Mutations in a nanobody designed against a DUF4242 domain-containing protein

Target, a DUF4242 domain-containing protein: MPHVLAKLKNVPLETIKAILEKDKAFHASQGMYLEYLWQNADDENEVQFLFKIDNLDKTKALIHKLHTDALVQDLNANLPEMTYLK

Starting nanobody, numbered sequentially along the chain: QVQLQESGGGLVMTGGSLRLSCAVSGRAISSLDIAWFRQAPGKEREFVSGMRWDPSFTYSADSVKDRFTISRDKTKNTVYLQMNSLKPEDTAVYYCAAGYYNGIILVDDGDSYKYWGQGTQVTVSS

In silico complex, binder last:
Amino acid sequence: MPHVLAKLKNVPLETIKAILEKDKAFHASQGMYLEYLWQNADDENEVQFLFKIDNLDKTKALIHKLHTDALVQDLNANLPEMTYLK
Amino acid sequence: QVQLQESGGGLVMTGGSLRLSCAVSGRAISSLDIAWFRQAPGKEREFVSGMRWDPSFTYSADSVKDRFTISRDKTKNTVYLQMNSLKPEDTAVYYCAAGYYNGIILVDDGDSYKYWGQGTQVTVSS
């Protein structure tokens, strides 16, 4: 089953937890299903979270578009680092 | 550059209805997340209602979710906030805000939105 691991720095755990709870239906509509959320034990403002994904190529394309659009608006956008796993 | 202009504010009696408009220029609203925030005098700005670039996904603060509805019209490049059953505590300046979804952004966090309108005053009298 393909997965994507997201790593996001400079953000508190409770902020990301609230996002993921509120966006659950939206993620599911895009074929993304949250499995785990972790805080970095040595940096409380870094989180990592794992999605199961329905389609590797579809998710890569979606995230690429979303990140590209964000950088057009703000070259310093705080974007997660995405690692795709299969 | 995205520019936002709110309109439709005014004075309304308790129990009344009002529809706010957010006219967007510079970019199609189909590529943006758009949200309404409000700020009453002496209070912090708070989230009211938001819409993802996919309009089937909308969110509202618990205090308004039974009374306010967000919608859009792609032809007019405009986002709306229908406010029903208004109460005096809804009195505030209402702002529309726009940004790009970056994979995980909070729909209800003002820091997620780069572009802001100048606001429209809503006053609900008893």
């Amino acid at each position: 089953m393909p997965h994507v691991l997201a790593k996001l720095k400079n953000v508190p755990l409770e902020t990301i937890k609230a996002i993921l709870e509120k966006d659950k239906a939206f993620h599911a509509s895009q074929g993304m299903y949250l499995e785990y959320l972790w805080q970095n034990a040595d940096d409380e403002n870094e989180v990592q979270f794992l999605f199961k994904i329905d389609n590797l190529d579809k998710t890569k394309a979606l995230i690429h578009k979303l990140h590209t659009d964000a950088l057009v608006q703000d070259l310093n956008a705080n974007l997660p680092e995405m690692t795709y796993l299969k | 550059q995205v520019q936002l202009q709110e309109s439709g504010g005014g004075l309304v009696m308790t129990g009344g209805s009002l529809r706010l408009s957010c006219a967007v220029s510079g970019r199609a609203i189909s590529s943006l997340d758009i949200a309404w925030f409000r700020q009453a005098p002496g209070k912090e700005r708070e989230f009211v209602s938001g819409m993802r670039w996919d309009p089937s996904f909308t969110y509202s603060a618990d205090s308004v979710k039974d009374r306010f509805t967000i919608s859009r019209d792609k032809t007019k490049n405009t986002v709306y906030l229908q406010m029903n059953s208004l109460k005096p505590e809804d009195t505030a300046v209402y702002y529309c805000a726009a940004g790009y979804y970056n994979g995980i952004i909070l729909v209800d966090d003002g820091d997620s939105y780069k572009y802001w309108g100048q606001g429209t005053q809503v006053t609900v009298s008893s």

All structures and effects on binding are model predictions, not measurements.

The first variant carried Tyr100Phe/Leu106Tyr/Asp108Pro in CDR3. The starting nanobody could not be placed reliably on the target, so the original residues had no assignable contacts. The mutations were expected to weaken the complex, and the starting design remained the incumbent. The variant also lacked a reliable pose, leaving no structural explanation.

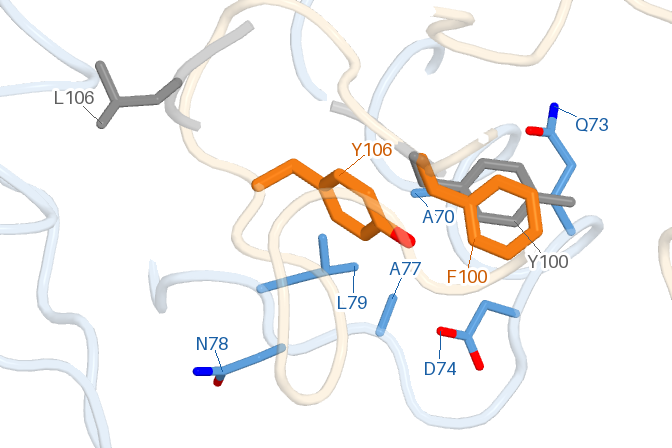
Leu106Tyr and Tyr100Phe near target Gln73, Asp74 and Leu79, with old side chains gray, new ones orange and target residues blue. Dashes in these pictures mark polar contacts in a single prediction; the text counts only contacts that most of the models share.

Ser31Glu/Gly99Val/Ile105Val altered CDR1 and CDR3, again without known prior contacts. Predicted binding moved upward, and this variant became the incumbent. A pose emerged in which Val99 grazed target Gln73 and Val105 grazed target Ile19 and Asp23, while Glu31 lay unfavorably near the like-charged target Asp69. These marginal contacts did not explain the gain.

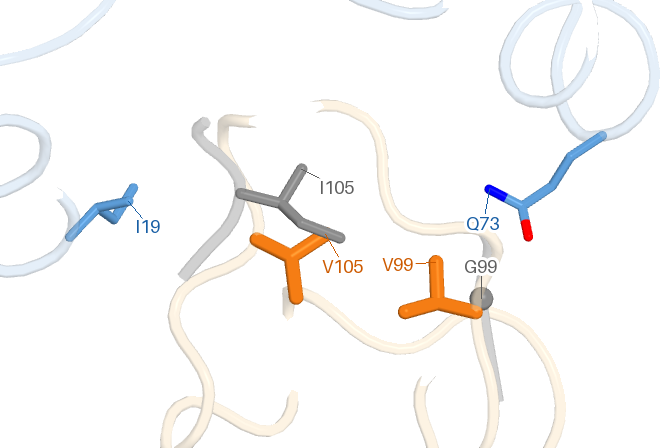
Ile105Val and Gly99Val with target Ile19 and Gln73.

In Ser30Gly/Asp33Glu/Ile104Pro/Asp109Ser, only Ile104 of CDR3 had held a steady contact, against target Leu8. When modeled, the complex was stabilized, and all four mutations were kept. Pro104 reached target Leu8, Ile16 and Ile19, suggesting that its compact ring suited this hydrophobic patch. Elsewhere, binder Trp53, Asp54 and Asp108 gained contacts with target Leu66, Gln30 and Lys22, respectively. The repulsion at Glu31 disappeared, as did some Tyr100 contacts. No single mutation could be credited.

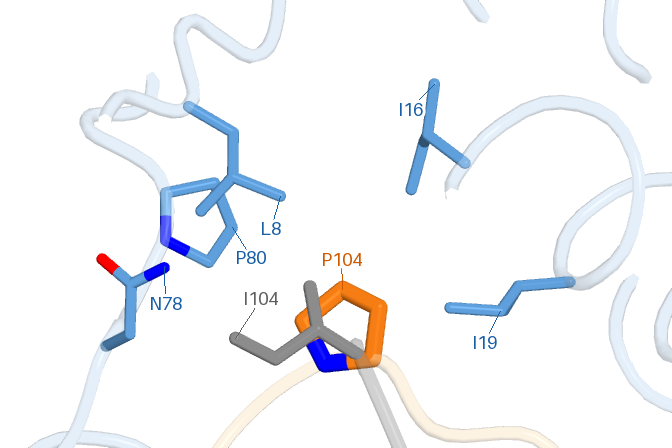
Ile104Pro with target Leu8, Ile16, Ile19 and Pro80.

Ala28Thr/Ser56Asp/Tyr100Ser changed two noncontacting residues and a CDR3 tyrosine that packed against and hydrogen-bonded to target Gln73. The set was expected to strengthen the complex and was carried forward. Ser100 only brushed Gln73, while binder Asn102 newly rested on target Ala77. The tyrosine was apparently dispensable, although the source of the gain was unclear.

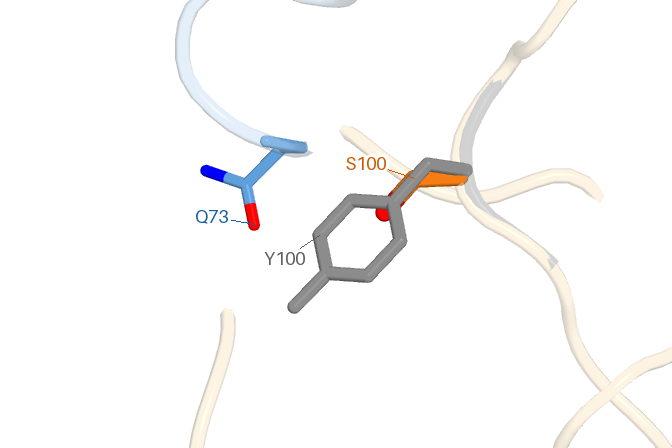
Tyr100Ser with target Gln73.

Pro55Tyr/Phe57Thr/Tyr59Val/Leu106Asn spanned CDR2 and CDR3. Pro55 had no steady partner, Phe57 lay against target Ala25, Phe26 and Ser29, Tyr59 hydrogen-bonded to target Asp23, and Leu106 covered target Ala18 and Ile19. Per the model, binding fell steeply, and the variant was discarded. No reliable pose remained, plausibly because two aromatic rings were removed and a polar amide replaced a leucine on a nonpolar surface.

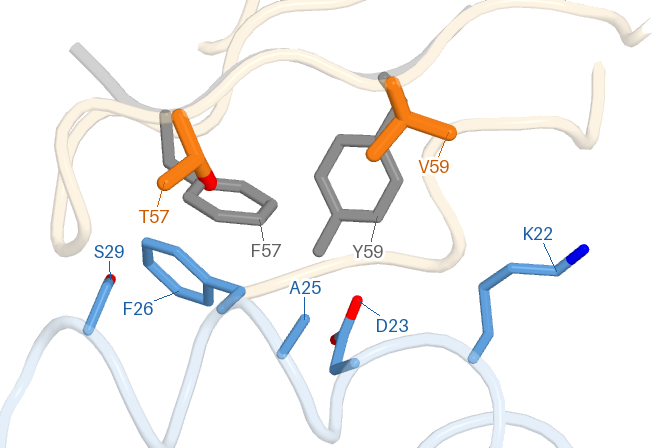
Phe57Thr and Tyr59Val with target Asp23, Ala25, Phe26 and Ser29.

Arg52Gln/Pro55Asn/Asn102Ile came next. Arg52 of CDR2 formed a salt bridge with target Asp23 and leaned on target Phe26, while Asn102 hydrogen-bonded to target Asp74 and touched Ala77. The modeled complex was severely destabilized, and the incumbent stood. The pose became uncertain, perhaps because glutamine lacks the charge to pair with Asp23 and isoleucine has no side-chain hydrogen-bond donor.

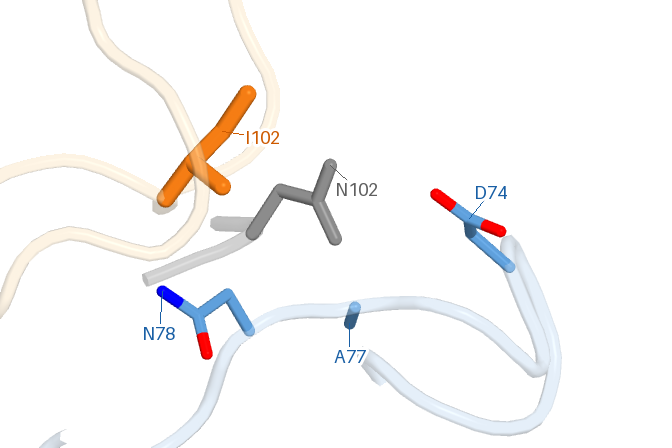
Asn102Ile with target Asp74, Ala77 and Asn78.

Arg27Tyr/Val105Ile/Asp108Asn replaced a CDR1 arginine hydrogen-bonded to target Gln73, the valine grazing target Ile19 and Asp23, and an aspartate salt-bridged to target Lys22. The mutations were expected to weaken the complex greatly and were dropped. The nanobody could no longer be placed. Asparagine keeps the shape of aspartate without its charge, so a lost ion pair may have contributed.

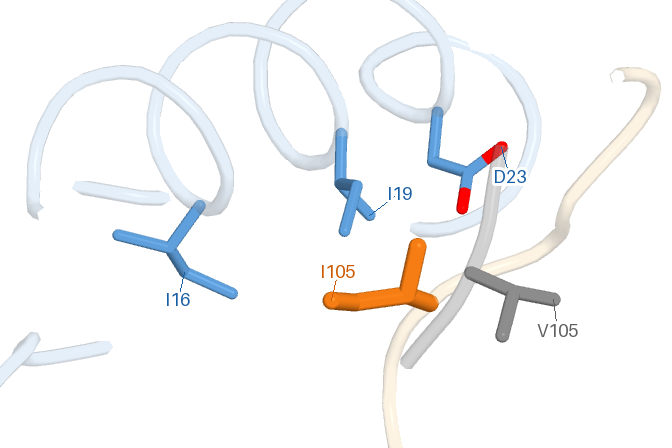
Val105Ile with target Ile16, Ile19 and Asp23.

Arg52Lys/Trp53Val/Gly103Arg changed the salt-bridging arginine, a CDR2 tryptophan lying on target Phe26 and Leu66, and a glycine skimming target Asn78 and Leu79. Computed binding dropped sharply, and the incumbent was retained. The variant had no dependable pose. Keeping a positive charge at position 52 was insufficient in this combination, possibly because valine covers far less hydrophobic surface than tryptophan.

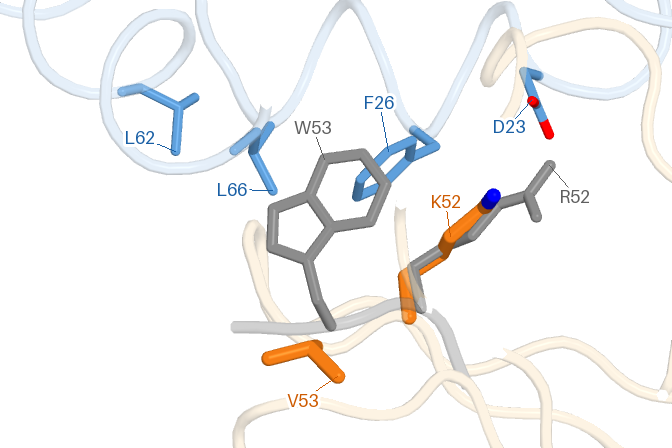
Trp53Val and Arg52Lys with target Asp23, Phe26, Leu62 and Leu66.

Arg52Trp/Ser100Arg/Asn102His altered the residues facing target Asp23, Gln73 and Asp74, respectively. In the model, the complex was strongly destabilized, and the variant was set aside. Its placement was unresolved. Tryptophan might still pack on target Phe26 but cannot form a salt bridge, and the two larger CDR3 side chains may have added crowding.

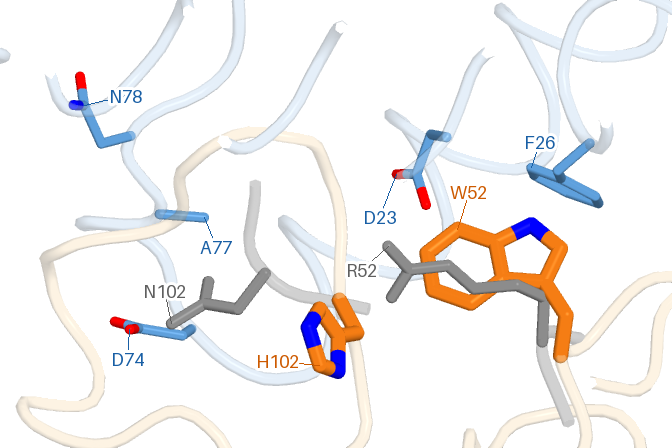
Asn102His and Arg52Trp with target Asp23, Phe26, Asp74 and Ala77.

Arg52Asn/Tyr59Glu/Tyr101Ser substituted both CDR2 partners of target Asp23, along with a CDR3 tyrosine resting on target Leu66 and Leu79. A much weaker complex was predicted, so nothing was kept. No credible pose was found. Glutamate would probably repel Asp23 with no arginine to offset it, and serine would leave the leucines uncovered.

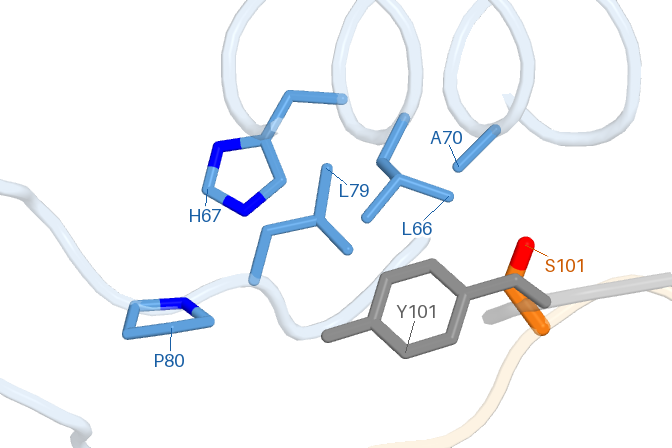
Tyr101Ser with target Leu66, Ala70 and Leu79.

Glu33Ala/Pro104Leu changed a noncontacting CDR1 residue and the proline seated on target Leu8, Ile16 and Ile19. Per the model, binding declined markedly, and the incumbent stayed. The pose shifted, with Leu104 touching target Leu8 and Pro80 but neither isoleucine, and binder Trp53 leaving target Phe26. Hydrophobicity alone seemed insufficient at position 104, where proline may also shape the loop, although Glu33Ala could have contributed.

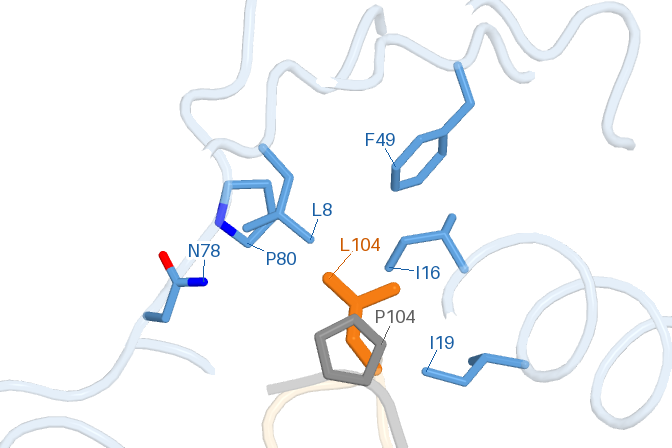
Pro104Leu with target Leu8, Ile16, Ile19 and Pro80.

Phe57Thr/Tyr59Glu was confined to CDR2, replacing the ring against target Ala25, Phe26 and Ser29 and the hydrogen-bond partner of target Asp23. The modeled complex was heavily destabilized, and the pair was rejected. The pose dissolved even with Arg52 intact, suggesting that at least one aromatic was needed or that an acid beside Asp23 was poorly tolerated.

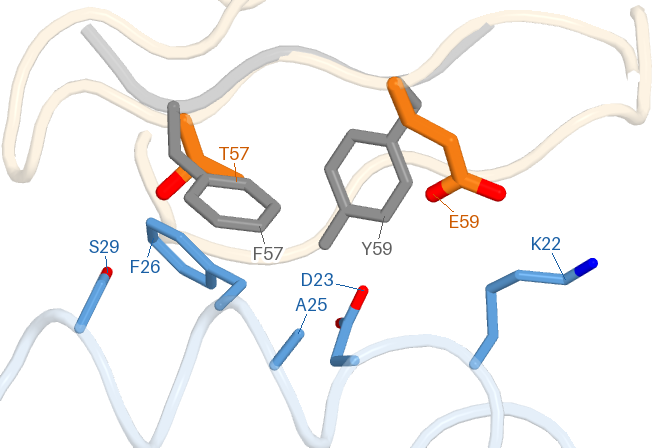
Phe57Thr and Tyr59Glu with target Asp23, Ala25, Phe26 and Ser29.

Arg52Asn/Trp53Val/Ser100Tyr shortened the two residues sharing target Phe26 and restored tyrosine beside target Gln73. It was expected to weaken the complex substantially and was not adopted. No trustworthy pose resulted. Because Tyr100 had been compatible with a pose earlier, the lost salt bridge and tryptophan packing were the likelier causes.

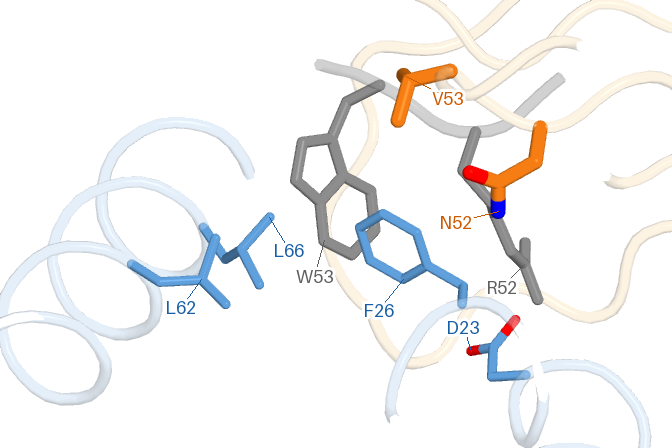
Trp53Val and Arg52Asn with target Asp23, Phe26, Leu62 and Leu66.

Ile34Val/Ser100His trimmed a noncontacting CDR1 residue and replaced the serine brushing target Gln73. Predicted binding rose, making this variant the incumbent. His100 packed against Gln73, while binder Asn102 lost its contact with target Ala77. The imidazole may offer a fuller surface than serine with less bulk than tyrosine, but its effect was not separated from that of Val34.

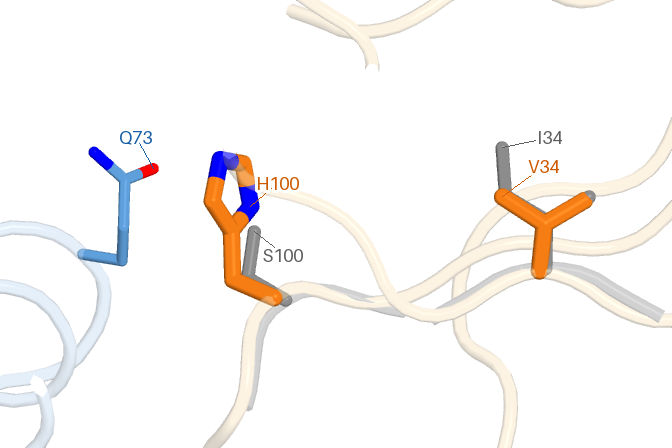
Ser100His and Ile34Val with target Gln73.

Trp53Leu/Leu106Phe/Val107Tyr/Asp108Trp involved four packing residues. Trp53 now spanned target Phe26, Gln30, Leu62 and Leu66, Leu106 covered target Ala18 and Ile19, and Val107 and Asp108 both met target Lys22. When modeled, the complex was greatly destabilized, and the incumbent held. The pose was indeterminate. Three consecutive aromatics probably crowded the target helix while removing the ion pair, and leucine may have been too small at position 53.

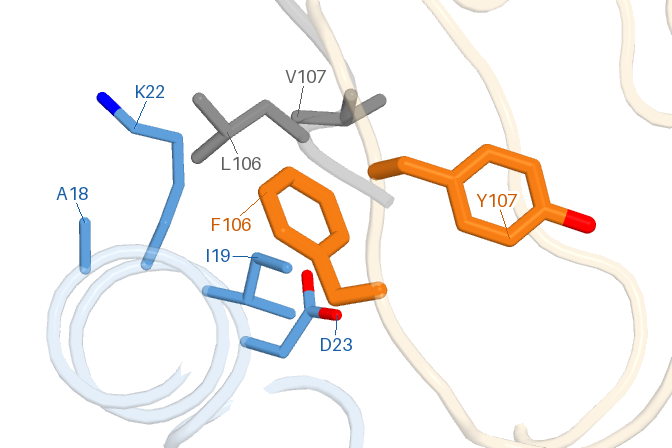
Leu106Phe and Val107Tyr with target Ala18, Ile19 and Lys22.

Arg52Glu/Leu106Met/Asp108Val changed the residues salt-bridged to target Asp23 and Lys22, plus the leucine on target Ala18 and Ile19. The complex was expected to be far weaker, and the mutations were discarded. No firm placement emerged. Both ion pairs were removed and an acid was put opposite Asp23, which probably mattered more than the conservative methionine substitution.

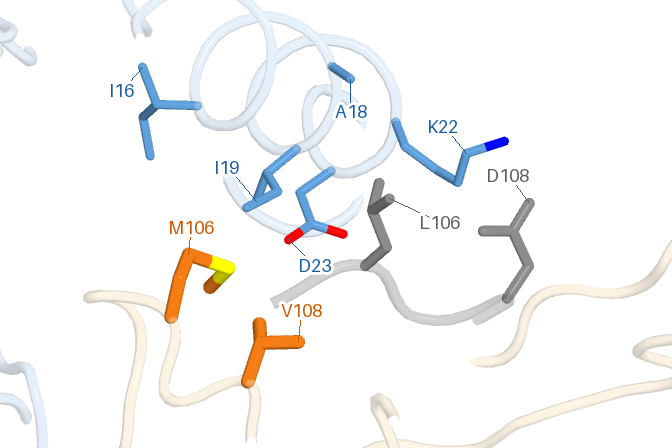
Leu106Met and Asp108Val with target Ala18, Ile19 and Lys22.

Tyr101Phe/Gly103Leu/Leu106Phe/Val107Leu altered CDR3 residues that lay, in order, by target Leu66, Asn78 and Leu79, Ala18 and Ile19, and Lys22. Computed binding moved far downward, leaving the incumbent in place. The variant could not be positioned reliably. Added bulk may have obstructed a close fit, particularly at Gly103, whose backbone freedom might help the loop turn.

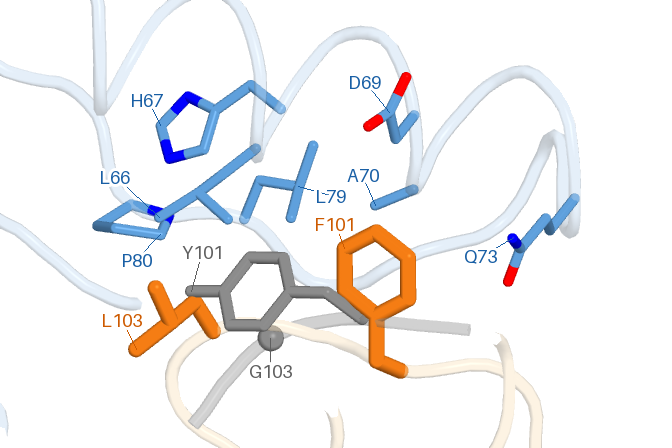
Tyr101Phe and Gly103Leu with target Leu66, Ala70, Leu79 and Pro80.

His100Tyr/Pro104Ile/Val105Ile restored three starting residues. His100 had packed on target Gln73, Pro104 on target Leu8, Ile16, Ile19 and Pro80, and Val105 had grazed target Ile19 and Asp23. The modeled complex was sharply destabilized, and the reversions were rejected. Tyr100 formed a backbone hydrogen bond with Gln73, but Ile104 retained only Leu8. The pose shifted, separating binder Arg27 from Gln73 and binder Trp53 from target Leu62 and Leu66. As with Pro104Leu, the changes suggested that proline helped seat the whole interface.

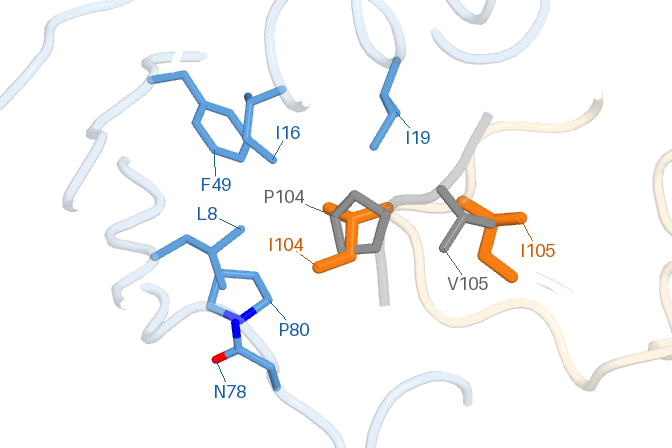
Pro104Ile and Val105Ile with target Leu8, Ile16, Ile19 and Pro80.

The best design overall was the Ile34Val/Ser100His variant, which had a confidently modeled interface and far better predicted binding than the start: QVQLQESGGGLVMTGGSLRLSCAVSGRTIGELEVAWFRQAPGKEREFVSGMRWDPDFTYSADSVKDRFTISRDKTKNTVYLQMNSLKPEDTAVYYCAAVHYNGPVLVDSGDSYKYWGQGTQVTVSS

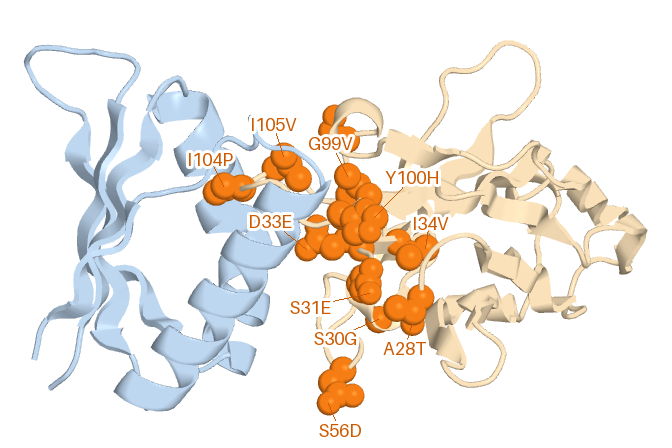
The final complex, with the target pale blue, the binder pale orange and side chains differing from the start shown as orange spheres.

The predictions favored a binder that combined complementary charges with closely fitted packing. In CDR2, this meant Arg52 and the hydrogen-bonding Tyr59 at target Asp23, the large aromatics Trp53 and Phe57 around target Phe26, with Trp53 extending to Leu62 and Leu66, and Asp54 hydrogen-bonded to target Gln30. In CDR3, they favored a compact, rigid Pro104 on target Leu8, Ile16, Ile19 and Pro80, aliphatic Leu106 on target Ala18 and Ile19, and Val107 with acidic Asp108 at target Lys22. Binder Tyr101 covered target Leu66, while Arg27 and His100 engaged target Gln73.

The predictions disfavored acids facing target Asp23, loss of either salt bridge, smaller replacements for the CDR2 aromatics, leucine or isoleucine at binder position 104, and added bulk at positions 103 and 105 to 108. Because every variant combined mutations, these preferences remained inferences rather than isolated effects.